# Minibinder variants against a DUF1203 domain-containing protein

The target was a DUF1203 domain-containing protein from Pseudomonadota.

Target sequence: MTTPSSSLFPIRIVPLADAFLARVRAGADDQGQPVERHVARGGEPLRDCLRRALPGEAILLASYCPFTVAGPYREYGPVFVSASSQPAARLDTLPLDGEQPYLGAGFVLRAYSVDERIVDAKLSSPKAAETDLQAFLARDQVAFVLVRFAAYGCFALRVARRWK

Starting binder sequence: NEEKLEQLERQSRHIMRMMGKLARKMQEFLRFLEKHKGDLKENEFEVTQYKEQIAEIAEEIAYDLEDFAEMAEEYVQDLMAQ

This is the structural model for those sequences.
Amino acid sequence: MTTPSSSLFPIRIVPLADAFLARVRAGADDQGQPVERHVARGGEPLRDCLRRALPGEAILLASYCPFTVAGPYREYGPVFVSASSQPAARLDTLPLDGEQPYLGAGFVLRAYSVDERIVDAKLSSPKAAETDLQAFLARDQVAFVLVRFAAYGCFALRVARRWK
Amino acid sequence: NEEKLEQLERQSRHIMRMMGKLARKMQEFLRFLEKHKGDLKENEFEVTQYKEQIAEIAEEIAYDLEDFAEMAEEYVQDLMAQ
């Protein structure tokens, strides 16, 4: 078994909280609003699975807030999740592979402090993502990075530094 | 190893900031409960949100503490091998 090529420290892909998924599948989202049920056309980014939906899949559209602190940087945005009751995917590496990769060819990285203020941001790509994440997460001010889809700007996934 | 000590010190500062964040959220929740003692049922959604936010911060701290303990053990083993 080969060790992944060099990284100063491993990153952690932070799954959506089980409590959020349970609430959404019971019909309420982060704004206390009804969740929309859809049949996937195909390609919708499923934030619990970290993959693109297949045509015909039952999916839910809900408001998600990745923040815990009130303030000017707090925002809500749409996420699709699978309607099937299942735990969030736990990935060791960024979901960059496959015919229809979850993150696609370009995406935004937003680096946040512990108090959930934006420290820095960058447009990134599959080839650059590891380097860009390492550079952000090496900075003392940065606690986590949100990855956002480039075209619509919606939440894609959250990354934190693993210290070991 | 000087690199491991620097990482432990940086991680300690990060954990301290996260603990401050947790404490502030807990105090915010207690103020919310005091303000809404008479209408908690009307505010049940907000109570749930506070509880979930506190749990999320606590879980991140738990991950960070576990990593700290492992790295500290490695550092001690390095020192003992000198």

All structures and binding outcomes described here were predicted by a model rather than measured.

1. H14F, in binder helix 1, was predicted to stabilize the complex greatly. Histidine had rested against target A143 and W163, and phenylalanine kept both contacts while also reaching target V114. A larger, nonpolar ring probably suited this hydrophobic patch better. Nearby, binder R10 moved away from target W163 and the like charge of target R161, and binder R13 lost its salt bridge to target D140. This mutant became the working design.

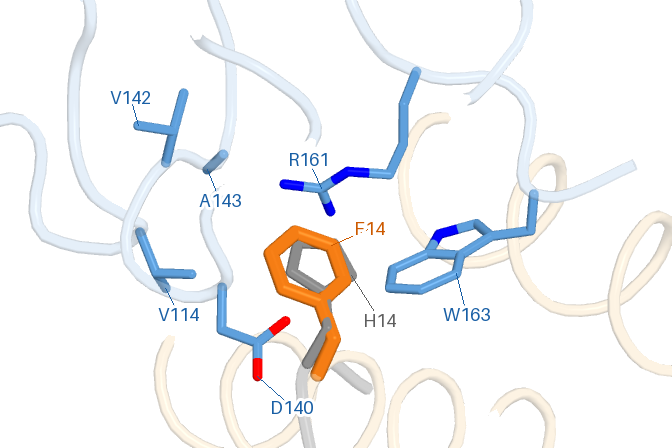
H14F among target V114, A143 and W163, with the old side chain in gray, the new one in orange and target residues in blue. Only one of the repeated predictions is pictured each time, with dashes for its possible hydrogen bonds; the text goes by what most predictions agree on, which may be fewer bonds.

2. K21G made the design far less likely to bind, by the model. This helix 1 lysine had lain against target V114 and E116, hydrogen bonding to the backbone of the first and forming a salt bridge with the second. The mutant could not be placed reliably, so its contacts were unknown, but glycine offers no side chain and tends to weaken helices.

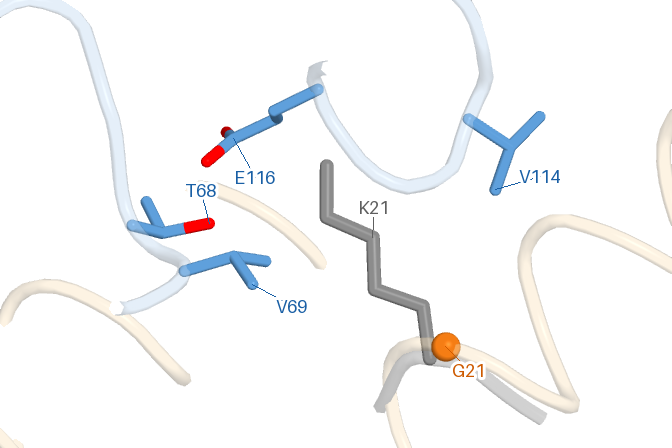
K21G with target V69, V114 and E116.

3. R10Q was predicted to be deleterious. In helix 1, arginine had formed a salt bridge with target D140 and a hydrogen bond to the backbone of target A138. Glutamine lay against target F9 and W163 instead, and binder D67 lost its bond to the W163 backbone. The new packing apparently did not replace what the long, charged side chain had provided.

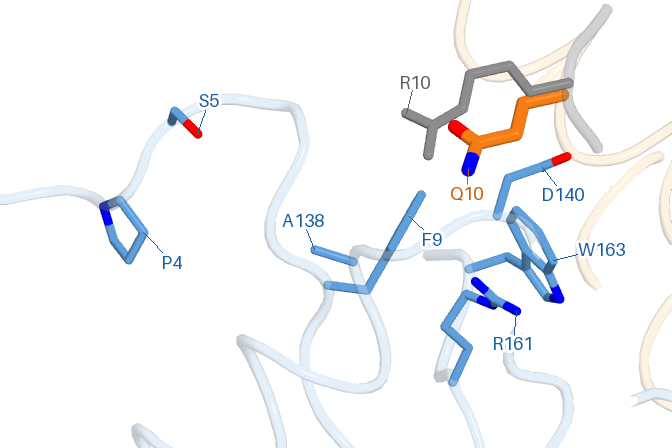
R10Q with target F9, A138, D140 and W163.

4. Q7L was predicted to be beneficial and joined the working design. Both side chains touched target F9 from the early part of helix 1. With the partner unchanged, the likely explanation was that leucine made a better neighbor for an aromatic ring than a polar amide did.

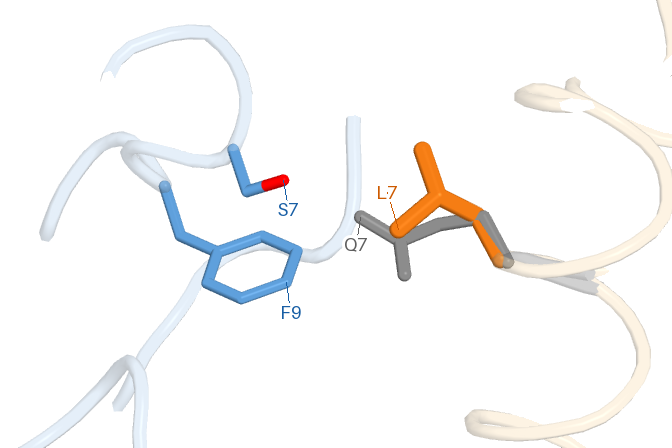
Q7L beside target S7 and F9.

5. K25T was predicted to destabilize the complex severely. Lysine had reached from helix 1 to hydrogen bond with the backbone of target T68, whereas threonine made no lasting contact, probably because it was too short. New contacts from binder K21 to target V69 and from binder Q49 to target R23 did not compensate.

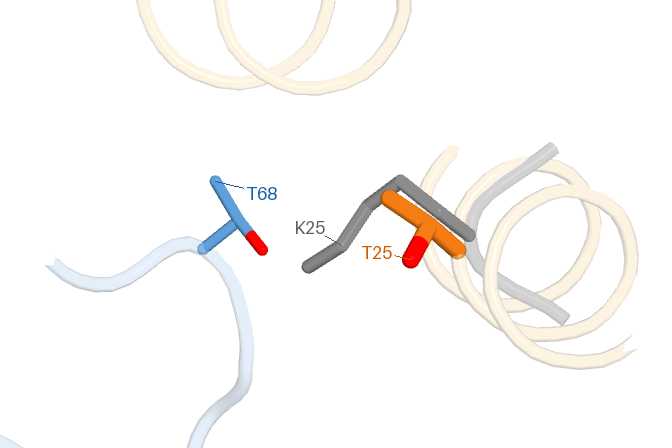
K25T beside target T68.

6. The double mutant R17Y/I57V was less likely to bind, by the model. In helix 1, tyrosine preserved arginine's contact with target V114 but not its hydrogen bond to the backbone of target D140. In helix 2, the smaller valine still touched target T68. Either the bulky ring or the reduced packing could have been costly, and their effects could not be separated.

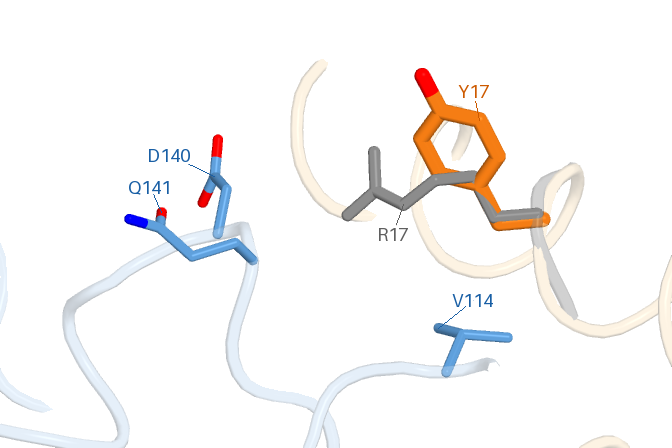
R17Y with target V114, D140 and Q141.

7. D64M, in helix 2, was predicted to be deleterious. Aspartate and methionine each only grazed target W163, so the added hydrophobic side chain found no real packing. Binder M71 also lost contact with target K164, but the contacts gave no clear explanation for the result.

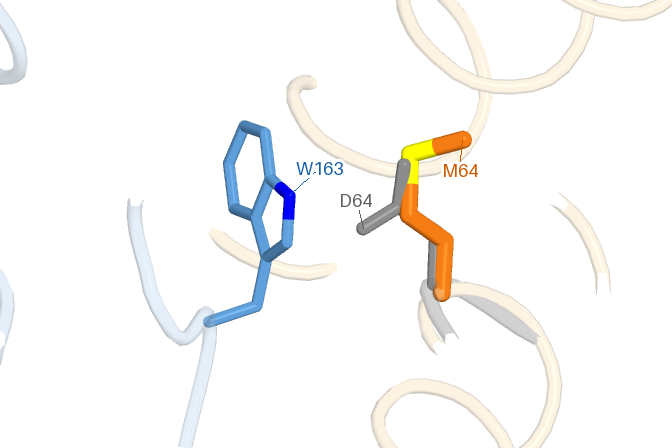
D64M beside target W163.

8. K25I/Q53R was predicted to destabilize the complex. Isoleucine could not supply lysine's hydrogen bond to the backbone of target T68 and hardly reached that residue. In helix 2, arginine lay against T68 as glutamine had, but brought a positive charge close to target R74. The missing bond echoed mutant 5, although repulsion may also have contributed.

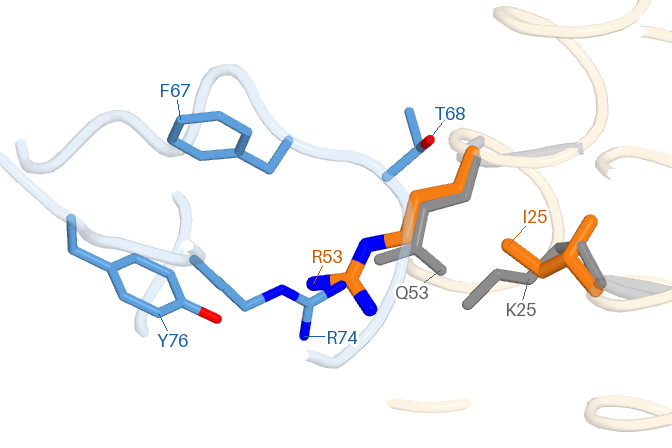
K25I/Q53R with target T68 and R74.

9. With F14H/E52T, the design was much less likely to bind, by the model. The restored histidine touched only target A143, giving up target V114 and W163. In helix 2, threonine replaced glutamate's salt bridge to target R23 with a hydrogen bond and no longer met target A19. Mutant 1 suggested that losing phenylalanine explained much of the drop, though E52T may have added to it.

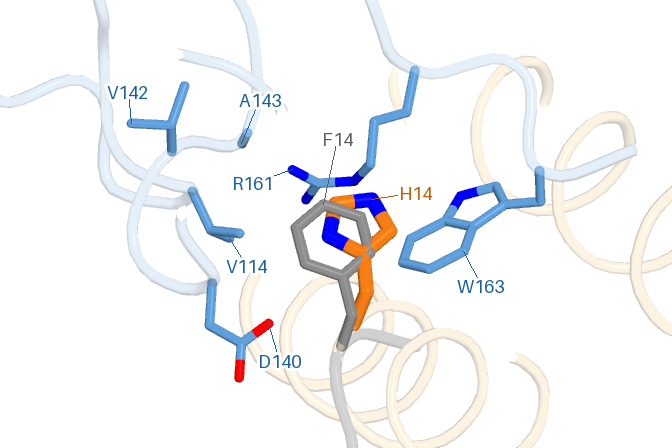
F14H among target V114, A143 and W163.

10. Q11I/Q49K was predicted to stabilize the complex, and both substitutions entered the working design. Isoleucine took over glutamine's contact with target W163, presenting a nonpolar surface from helix 1 to the indole ring. In helix 2, Q49 had only brushed target R23 and D30, while lysine formed a salt bridge with D30 despite sitting near the positive R23. Binder D64 also gained a hydrogen bond to target W163. Either substitution, or both, could have supplied the benefit.

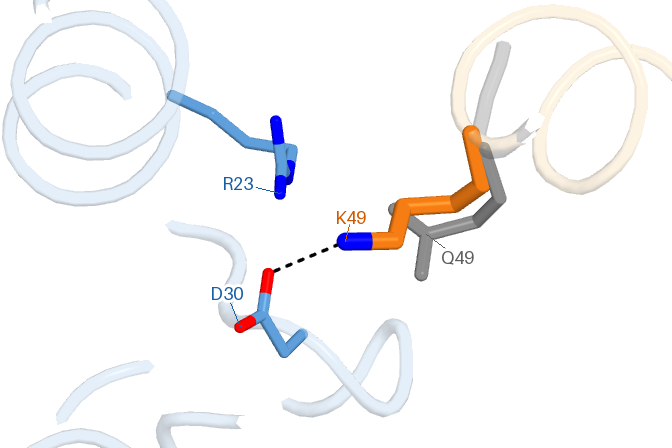
Q49K with target R23 and D30.

11. R17A was predicted to be neutral and was not carried forward. Alanine still touched target V114 but lost the hydrogen bond to the backbone of target D140. That bond therefore seemed dispensable, hinting that mutant 6 had suffered from the tyrosine itself or from I57V.

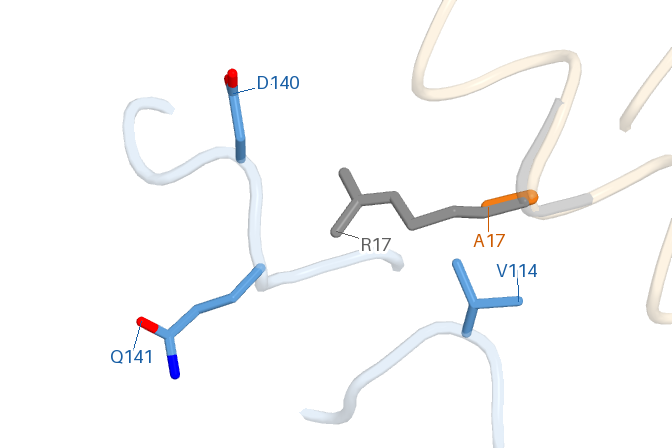
R17A with target V114, D140 and Q141.

12. E70W left the design about as likely to bind, by the model, and glutamate was retained. Late in helix 2, glutamate had both packed against target K164 and paired with its charge. Tryptophan kept only the packing. The salt bridge may have been worth little, or the broad ring may have offset its loss.

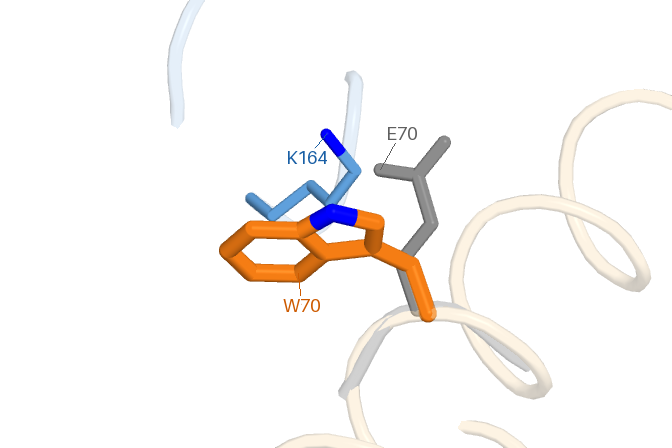
E70W beside target K164.

13. E3G/E52Y was predicted to be deleterious. Binder position 3 had no persistent target contact before or after. Tyrosine at position 52 lay against target A19 and R23 but lacked glutamate's salt bridge to R23, which mutant 9 had also lost. That was a plausible cause, though glycine might also have loosened the start of helix 1.

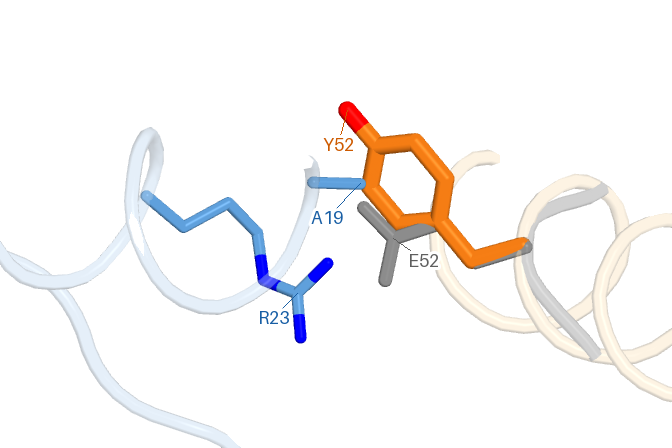
E52Y with target A19 and R23.

14. The predicted effect of R24V was neutral, so the working design stayed as it was. Arginine had formed a salt bridge from helix 1 to target D115, and valine had no regular partner. The ion pair may have contributed little, or new contacts from binder F45 to target R23 and from binder D67 to target R162 may have balanced its loss.

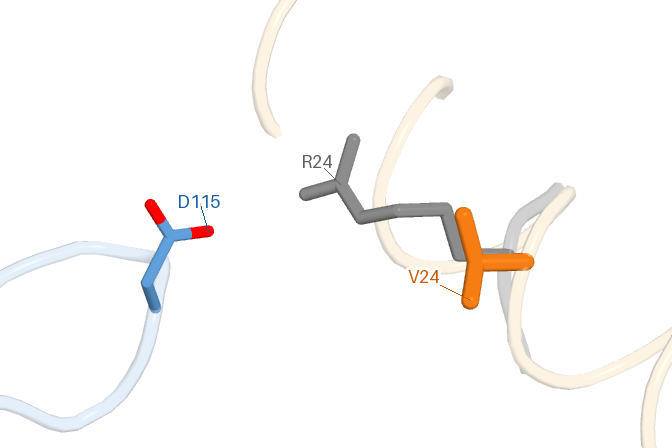
R24V beside target D115.

15. R10N was predicted to destabilize the complex. Asparagine only skimmed target W163 and made neither of arginine's links, to target D140 and the backbone of target A138. Together with R10Q, this suggested that a neutral amide lacked the reach and charge suited to the site.

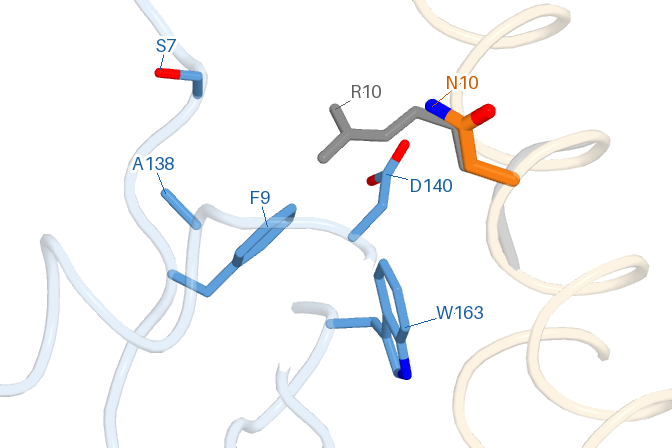
R10N with target A138, D140 and W163.

16. The K21F mutant was less likely to bind, by the model. Phenylalanine packed against target V69, V114 and E116, but lost lysine's hydrogen bond to the V114 backbone and its salt bridge to E116. Among other shifts, binder D67 lost a salt bridge to target R162. The penalty was smaller than with glycine, suggesting that packing did part of lysine's job and the charged tip did the rest.

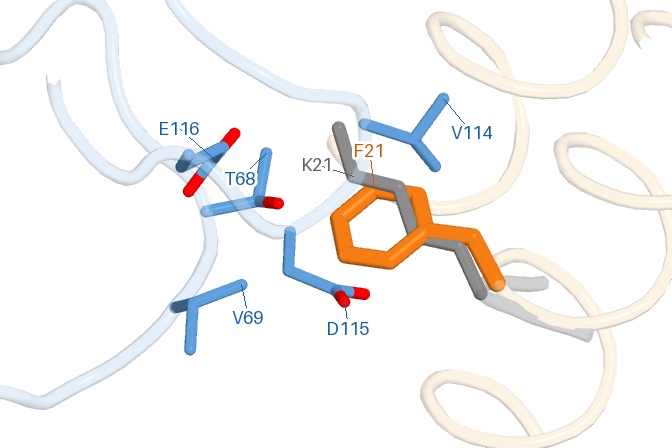
K21F with target V69, V114 and E116.

17. F14E/D67E was predicted to be deleterious. Glutamate at position 14 still touched target W163 and gained a salt bridge to target R161, but lost target V114 and A143. In helix 2, E67 lay against target W163 and K164 without aspartate's salt bridge to target R162 or its bond to the W163 backbone. Placing a charge at the hydrophobic patch and lengthening a well-placed acid could each have hurt.

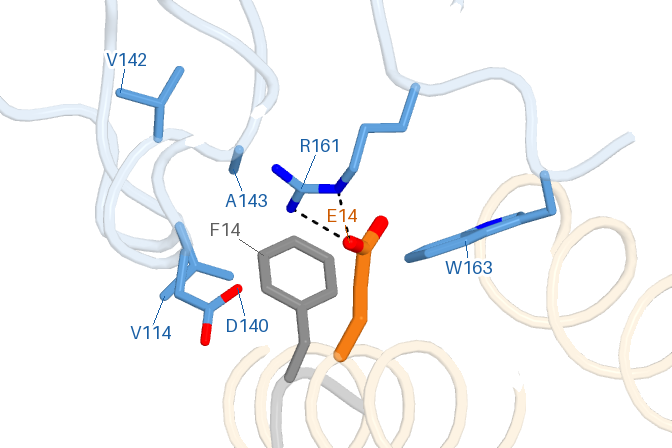
F14E with target V114, A143, R161 and W163.

18. K49L/E74D was predicted to be neutral and was not adopted. Both helix 2 substitutions removed a salt bridge: leucine made only glancing contact with target D30, and the shorter aspartate no longer reached target K164. Leucine also removed the like charge near target R23, which may have compensated. Neither bridge appeared essential.

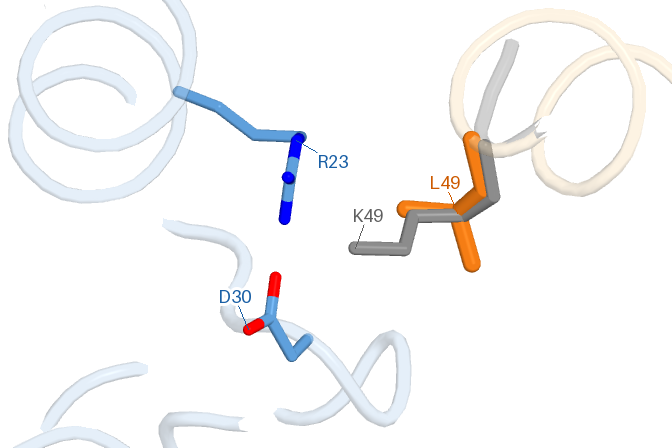
K49L with target R23 and D30.

The best design overall was mutant 10, carrying Q7L/Q11I/H14F/Q49K. By the model, it was far more likely to bind than the starting design, and its interface was predicted with confidence.

Final binder sequence: NEEKLELLERISRFIMRMMGKLARKMQEFLRFLEKHKGDLKENEFEVTKYKEQIAEIAEEIAYDLEDFAEMAEEYVQDLMAQ

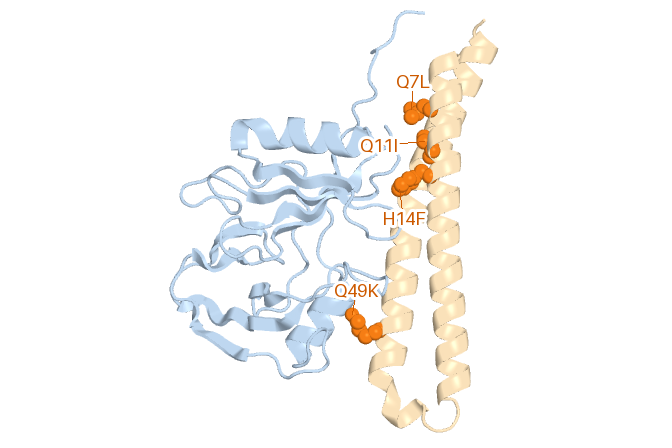
The whole final complex, with the target in pale blue, the binder in pale orange and the Q7L/Q11I/H14F/Q49K side chains as orange spheres.

Against this target, the predictions favored a nonpolar face on binder helix 1: above all phenylalanine at position 14 against target V114, A143 and W163, then leucine at 7 against target F9. Isoleucine at 11 and lysine at 49 were favored as a pair. The predictions also favored long, positively charged side chains at binder position 10, for target A138 and D140; at 21, for target V114 and E116; and at 25, for the backbone of target T68. Support for keeping binder E52 and D67, opposite target R23 and R162, came only from double mutants.

Binder positions 17, 24 and 70, and 49 and 74 together, tolerated some change without predicted gain. The changes to avoid, by the model, were histidine or probably an acid at 14, short or uncharged residues at 10, 21 and 25, methionine at 64, and possibly a positive charge at 53 beside target R74.